User: The target is a rhodanese domain-containing protein from Pseudomonadota: MNRITSCELMEWQTAGRSFTLLDVRREAVRAADAAVIADAHWLDPESVLRWKDSVPRDRPVVLYCAHGHEISQGIAATLEAMGLDARYLVDGFSGWRDAGRPTQGL

The starting nanobody is: QVQLVESGGGLVQAGDSLRLSCAASGRTSSKDAMGWFRQALGKEREFVAVILLIFGSTYYTDSVKGRFTISRDNAKNTVYLQMNSLKPEDTAVYYCARGSNLNLKELAEESEYDYWGQGTQVTVSS

This is the structural model for those sequences.
């Protein structure tokens, strides 16, 4: 229910759909990957309590971490419990890149 | 490193509208917050409104809800405070301020802002 595939996310971007895209990789992981998905905003996953209430509620939010596991799923669950349409990217940034989807440099 | 310049203050009658602007220059970030505070003569400076530049999320003090609207124009690096249905108790010097915190609840506190404008006077006569 609260997940999105790399194919679906690419479709949303291509269609110009309104949503918020959050990169919630730990800073060191993001730096090591040296690449991001277009239009993503990095927000520190260790500071979720400081920013969670500021995420817009009027459109879906998609979160990605490195592999689509604990971090992005946990934050998506937190935002969903607050009533947001929150989804995590299946297989995370690694899955996006492995599927040959476009990335941008840092 | 950031300079903030307010404009748009003036003398108006109760019930009138007024639009304040705050232009920012220097090193800025889309993760910044921009707030408006006001200080009436003989009173402490108080929070009015804030906008998060990254998301456009807003928060207002209770006495201005429904009358004031904060907005942004990121291309011009400018935020606005549209003040409708002005009352004599809105008379104050209005200051814009800029900080980097993303927590809207905390941004009601002056201590969360690193840069301040010089202020613009708004006077509302009865």
């Amino acid at each position: 229910m609260n997940r999105i595939t790399s194919c679906e996310l690419m479709e949303w971007q291509t269609a110009g759909r309104s949503f918020t895209l959050l990169d919630v990789r730990r800073e060191a992981v993001r730096a090591a990957d040296a690449a991001v998905i277009a239009d993503a905003h990095w927000l520190d996953p260790e500071s979720v309590l400081r920013w969670k209430d500021s995420v817009p509620r009027d459109r879906p939010v998609v979160l990605y971490c490195a592999h689509g596991h604990e971090i992005s799923q946990g934050i998506a669950a937190t935002l969903e419990a607050m009533g947001l349409d929150a989804r995590y990217l299946v297989d995370g940034f690694s899955g996006w890149r492995d599927a040959g989807r476009p990335t941008q440099g840092l | 490193q950031v300079q903030l310049v307010e404009s748009g203050g003036g003398l108006v009658q109760a019930g009138d509208s007024l639009r304040l602007s705050c232009a920012a220059s220097g090193r800025t970030s889309s993760k910044d917050a921009m707030g408006w505070f006001r200080q009436a003569l003989g009173k402490e400076r108080e929070f009015v409104a804030v906008i998060l530049l990254i998301f456009g999320s807003t928060y207002y003090t209770d006495s201005v809800k429904g009358r004031f609207t904060i907005s942004r124009d990121n291309a011009k690096n400018t935020v606005y405070l549209q003040m409708n249905s002005l009352k004599p108790e809105d008379t104050a010097v209005y200051y814009c301020a800029r900080g980097s915190n993303l927590n809207l609840k905390e941004l009601a506190e002056e201590s969360e802002y690193d840069y301040w404008g010089q202020g613009t006077q708004v006077t509302v006569s009865s």

Where do they meet?

Expert: The target site comprises strand residues Thr20 and Leu22, loop residues His41, Trp42, Leu43, Ser47, Val55 and Pro56, and helical Arg50, Trp51 and Ser54. Facing it are the binder's Lys31 in CDR1, Ile54, Phe55 and Ser57 in CDR2, and Leu102, Asn103 and Glu106 in CDR3, numbered sequentially along the chain. All structures and binding effects here are computed, not measured, and may be mistaken.

User: What does Lys31Ala + Phe55Ala do?

Expert: Predicted affinity decreases sharply. Lys31 hydrogen-bonds to the target's Trp42 backbone, while Phe55 nestles among its Thr20, Leu22, Leu43, Ser54, Val55 and Pro56. With both shortened, no reliable pose emerges, and their separate effects are unknown.

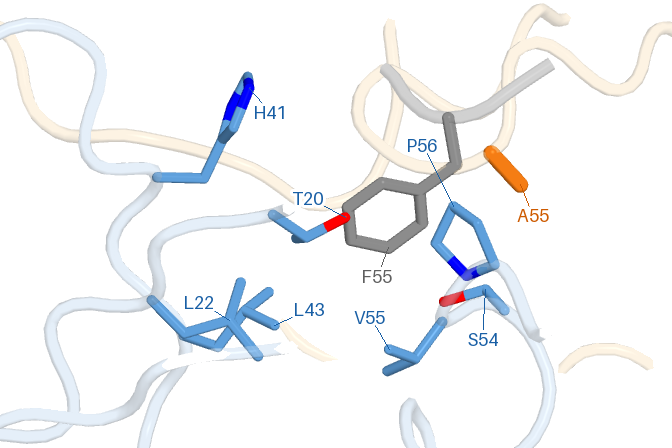
Phe55Ala near target Leu22, Leu43 and Val55, with the old side chain gray, the new one orange and target residues blue. Each close-up shows one of several predicted models, with close polar atoms joined by dashes; the description keeps to bonds found in a majority of the models.

User: And Leu52Gly, in CDR2?

Expert: The modelled interaction gets weaker. Leu52 only grazes the target's Ser54, yet glycine leaves the pose uncertain. Perhaps leucine supports the loop's shape.

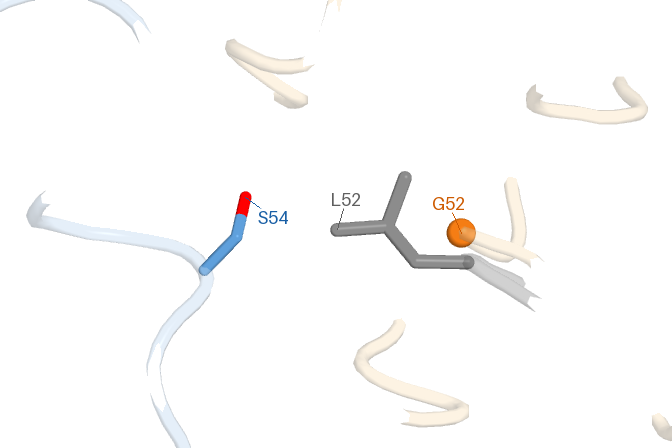
Leu52Gly beside target Ser54.

User: What about Phe55Leu?

Expert: It is a poorer predicted binder, with no dependable placement. Leucine is still hydrophobic, but probably cannot fill the patch around the target's Leu22, Leu43 and Val55 as a flat ring does.

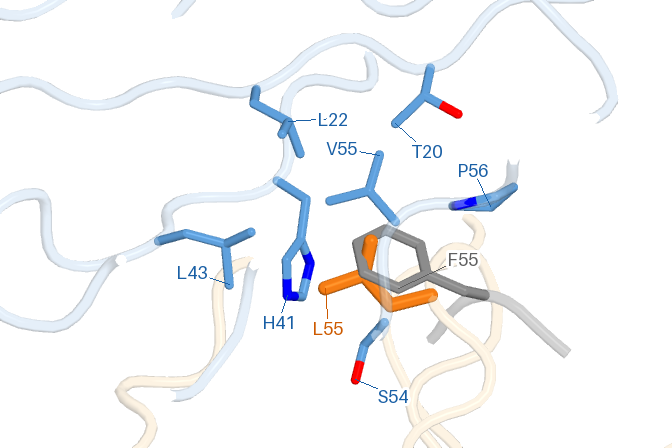
Phe55Leu with target Thr20, Leu22, Leu43 and Val55.

User: How does Ser57Asn + Ala108Thr fare?

Expert: Predicted affinity increases, and this becomes the working design. Asn57 keeps serine's hydrogen bond to the target's Ser54 backbone and also rests against that residue. Position 108, in CDR3, makes no lasting contact either way. The added packing may help, but this step cannot separate the mutations.

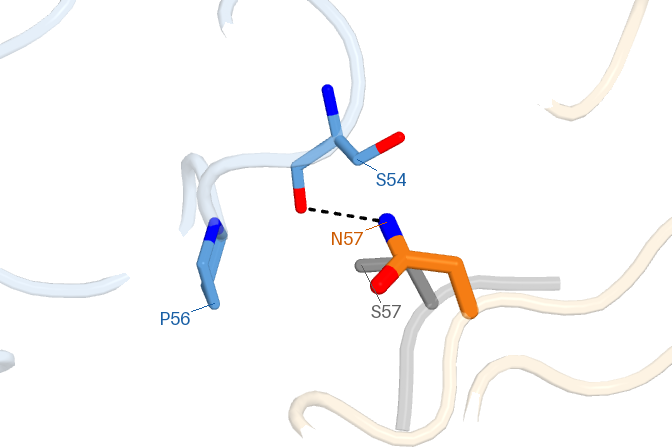
Ser57Asn near target Ser54 and Pro56.

User: What happens with the binder's Ile54Ser?

Expert: It is computed to be strongly unfavorable. Ile54 lies against the target's His41, and with serine no convincing complex forms. A small polar group probably cannot replace that nonpolar surface.

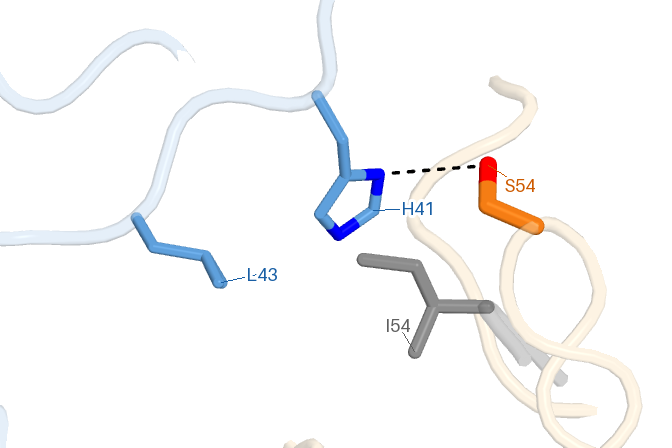
Ile54Ser near target His41 and Leu43.

User: And Ile54Val + Asn103Leu?

Expert: The modelled interaction gets much weaker, and the pose is unresolved. Valine offers the target's His41 less surface than isoleucine. Asn103, here just brushing the target's Leu49 and Arg50, loses its polar amide. Either change could be responsible.

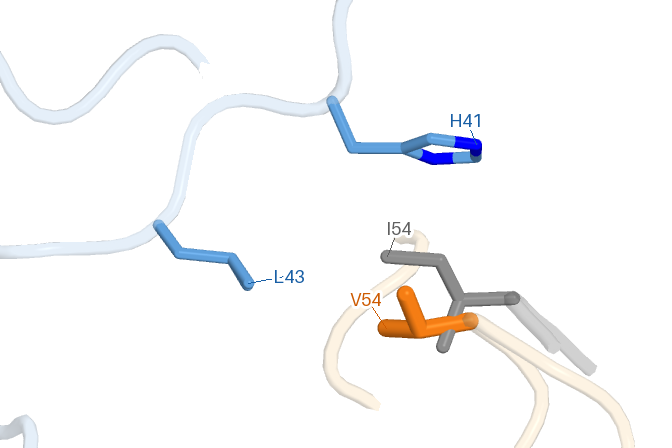
Ile54Val near target His41 and Leu43.

User: What comes of Lys31Asn + Leu102Gly?

Expert: The pair gives a poorer predicted binder. Lys31 now leans on the target's Trp42, whereas asparagine only skims Trp42 and Leu43. Leu102 lies against the target's Trp51 and hydrogen-bonds through its backbone to Ser54, whereas glycine merely grazes Arg50. Both losses plausibly matter.

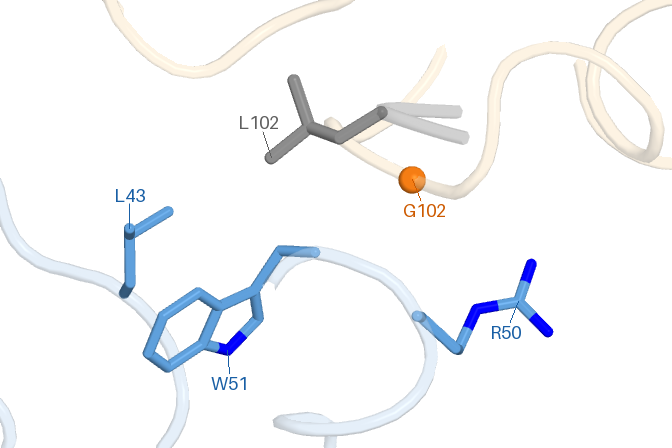
Leu102Gly with target Leu43, Arg50 and Trp51.

User: What does Phe55Tyr do?

Expert: Predicted affinity decreases steeply, leaving no trustworthy pose. Phe55 occupies its largely nonpolar patch, now also touching the target's His41. Tyrosine's hydroxyl may crowd that space or be buried without a partner.

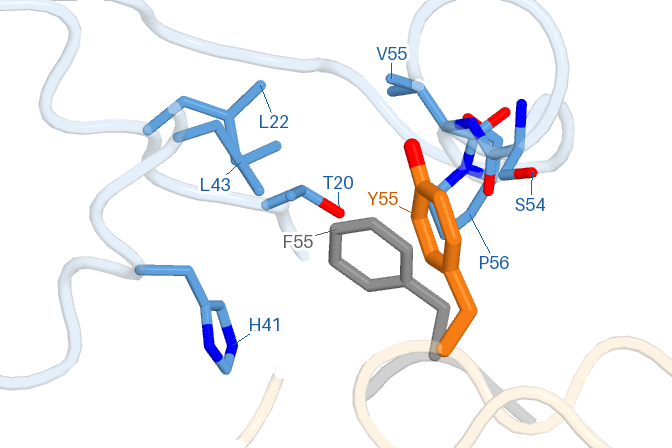
Phe55Tyr laid onto the earlier pose, among target Leu22, His41, Leu43 and Val55.

User: And Lys31Arg?

Expert: This is a better predicted binder, so Arg31 joins the working design. Like lysine, it lies against the target's Trp42, and its flat guanidinium group may suit the aromatic ring better. The binder's Asn101 and Asn103 also gain packing with the target's Arg50.

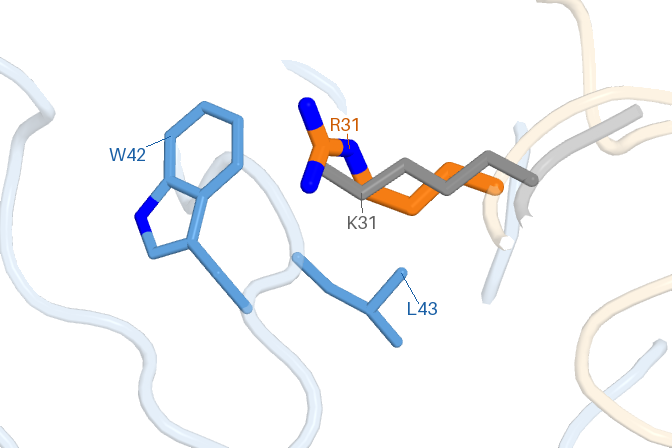
Lys31Arg beside target Trp42 and Leu43.

User: How about Leu104Tyr, in CDR3?

Expert: It is computed to be highly unfavorable. Leu104 has only glancing contact with the target's Ser54, and the variant finds no clear placement. The contacts don't explain this, though the larger ring may lack room.

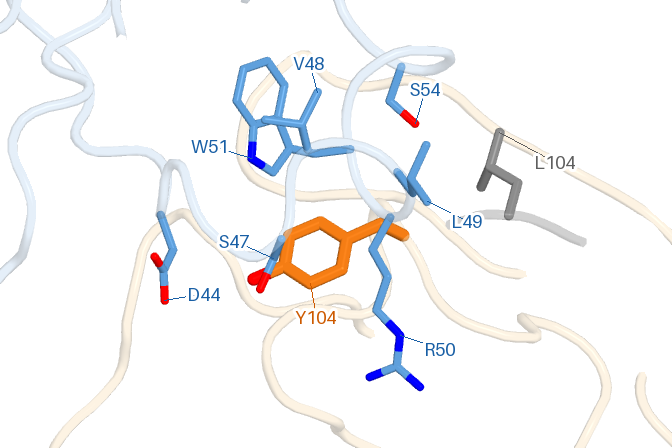
Leu104Tyr laid onto the earlier pose, near target Ser47, Arg50, Trp51 and Ser54.

User: What about Asn103Tyr + Leu104Phe?

Expert: Predicted affinity decreases. Asn103 rests against the target's Arg50 and shares a backbone-to-backbone hydrogen bond with it. Tyr103 loses that bond but spreads across the target's Leu43, Arg50 and Trp51, while Phe104 grazes Ser54 as leucine does. Meanwhile, the binder's Asn101 leaves Arg50, and Leu102 loses both its Trp51 contact and its bond to Ser54. The new packing seems to displace more useful interactions.

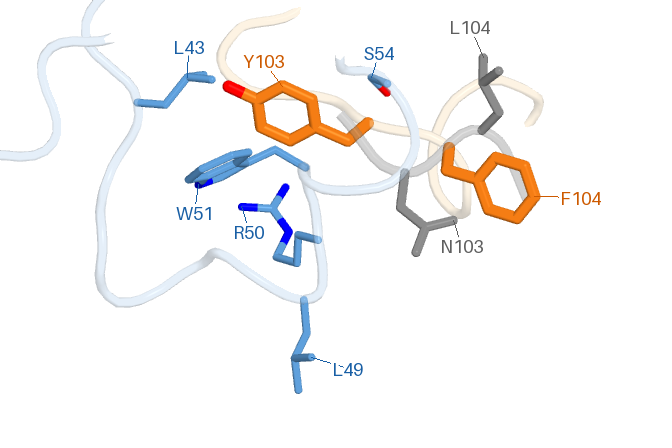
Asn103Tyr + Leu104Phe with target Leu43, Arg50, Trp51 and Ser54.

User: And Leu102Phe?

Expert: The modelled interaction gets far weaker. Leucine fits against the target's Trp51 while its backbone bonds to Ser54, but phenylalanine yields no settled pose. The ring may be too bulky for that arrangement.

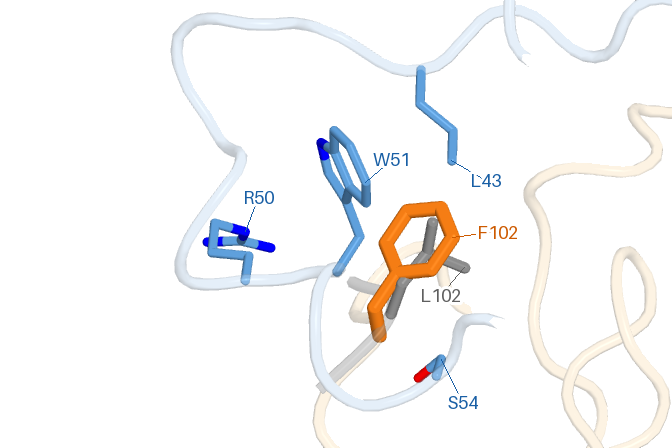
Leu102Phe near target Leu43, Arg50, Trp51 and Ser54.

User: What does Leu107Gly, in CDR3, do?

Expert: It is computed to be favorable and is carried forward. Neither residue contacts the target steadily, so the effect is presumably indirect, through loop shape. The binder's Arg31 gains contact with the target's Leu43. At the target's Arg50, Ser100 gains a backbone hydrogen bond and Leu102 gains packing, while Asn101 and Asn103 lose theirs. Asn103 also gives up its backbone-to-backbone bond.

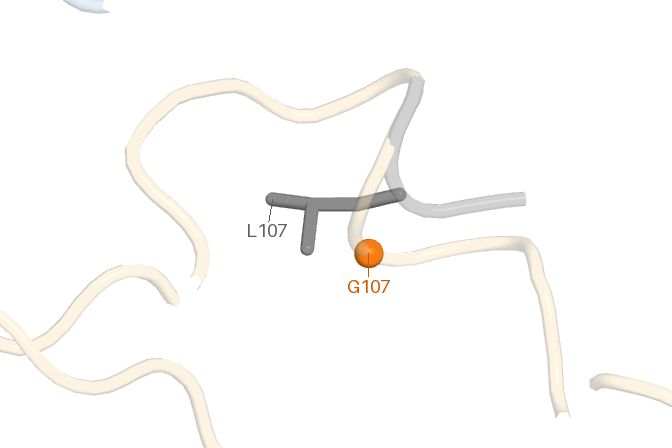
Leu107Gly, with no target residue close enough to be drawn.

User: How does Phe55Ile + Asn103Asp fare?

Expert: It is a much poorer predicted binder, without a credible pose. Isoleucine removes the ring from the hydrophobic patch. Asn103 hydrogen-bonds to the target's Arg50 backbone, and aspartate cannot act as a side-chain donor. Both are plausible causes.

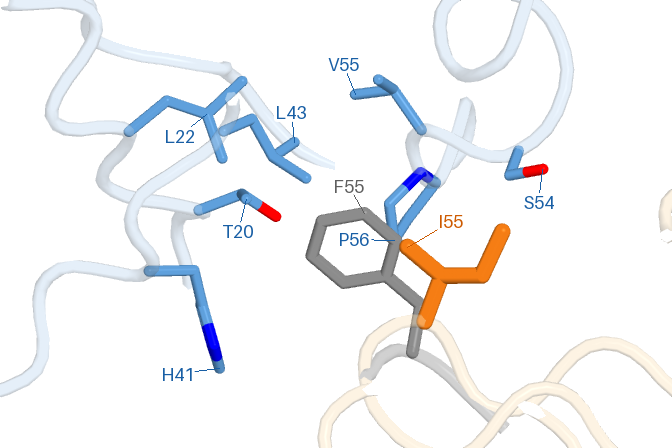
Phe55Ile laid onto the earlier pose, among target Leu22, His41, Leu43 and Val55.

User: And Leu52Val + Asn103Asp?

Expert: Predicted affinity decreases greatly, and the placement is uncertain. Leu52's light contact with the target's Ser54 and Asn103's bond to Arg50 are both at stake. Aspartate brings no evident benefit from the nearby positive charge, but it is never tested alone.

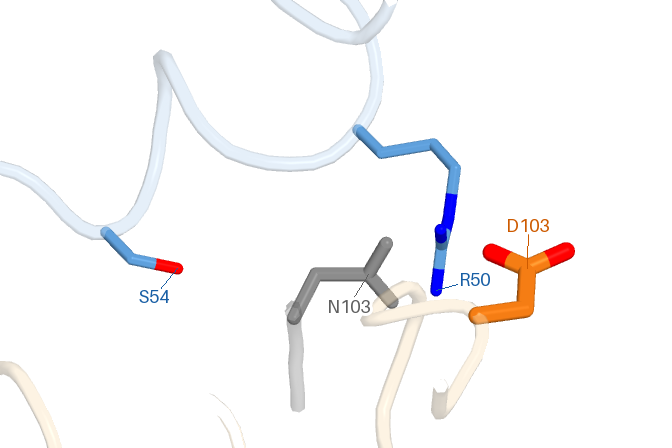
Asn103Asp laid onto the earlier pose, near target Arg50 and Ser54.

User: What happens with Asn101Gly?

Expert: The modelled interaction gets stronger, and Gly101 enters the working design. Asn101 only brushes the target's Arg50, glycine makes no steady contact, and the binder's Ser100 loses its bond to Arg50. Contacts don't explain the gain, though glycine may ease strain in CDR3.

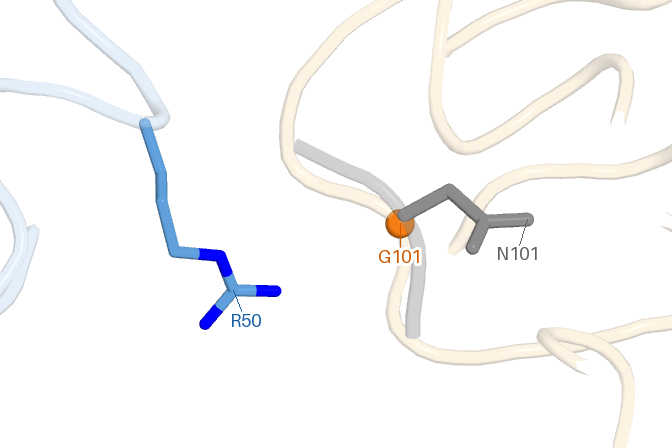
Asn101Gly near target Arg50.

User: And Asn57Arg?

Expert: It is computed to be very unfavorable. Asn57 sits against the target's Ser54 and bonds to its backbone, while arginine gives no reliable pose. It is probably too long for a spot that accommodates serine and asparagine.

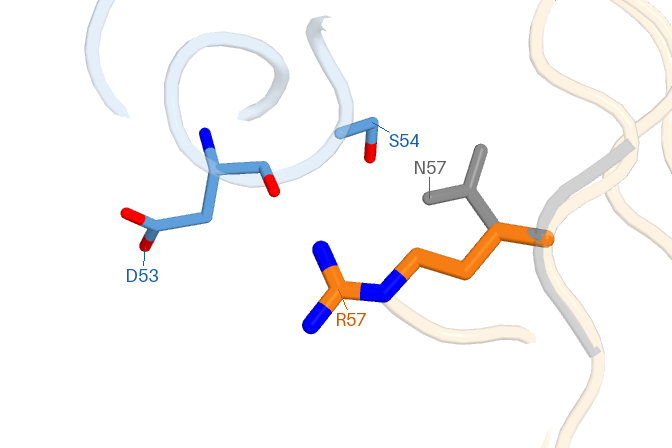
Asn57Arg laid onto the earlier pose, near target Asp53 and Ser54.

User: Which design is best overall?

Expert: The one carrying Lys31Arg + Ser57Asn + Asn101Gly + Leu107Gly + Ala108Thr. It is a far better predicted binder than the start, with a confidently modelled interface.

Its sequence is: QVQLVESGGGLVQAGDSLRLSCAASGRTSSRDAMGWFRQALGKEREFVAVILLIFGNTYYTDSVKGRFTISRDNAKNTVYLQMNSLKPEDTAVYYCARGSGLNLKEGTEESEYDYWGQGTQVTVSS

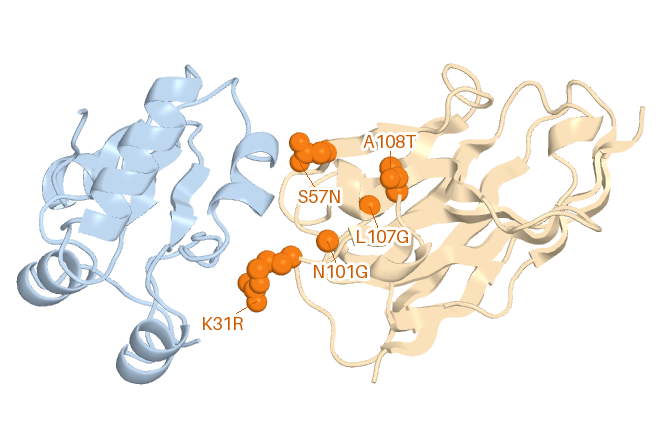
The final complex, with the target pale blue, the binder pale orange and side chains that differ from the start as orange spheres.

User: What does this target want from a binder?

Expert: The predictions favor phenylalanine at binder position 55, filling the patch around the target's Leu22, Leu43 and Val55, with Ile54 against its His41 and Leu43. They favor Arg31 against the target's Trp42, and a compact polar residue such as Asn57 bonding to its Ser54 backbone.

In CDR3, they favor Leu102 against the target's Arg50 and Trp51, Asn103 bonding to the Arg50 backbone, and glycines at 101 and 107. Glu106 forms a salt bridge with Arg50, though no step tests it.

They disfavor replacing Phe55, even with leucine or tyrosine, shrinking Leu52 or Ile54, placing arginine at 57, and adding aromatic bulk at 102 or 104. Asn103 is only ever changed in pairs, but every such pair lowers predicted affinity.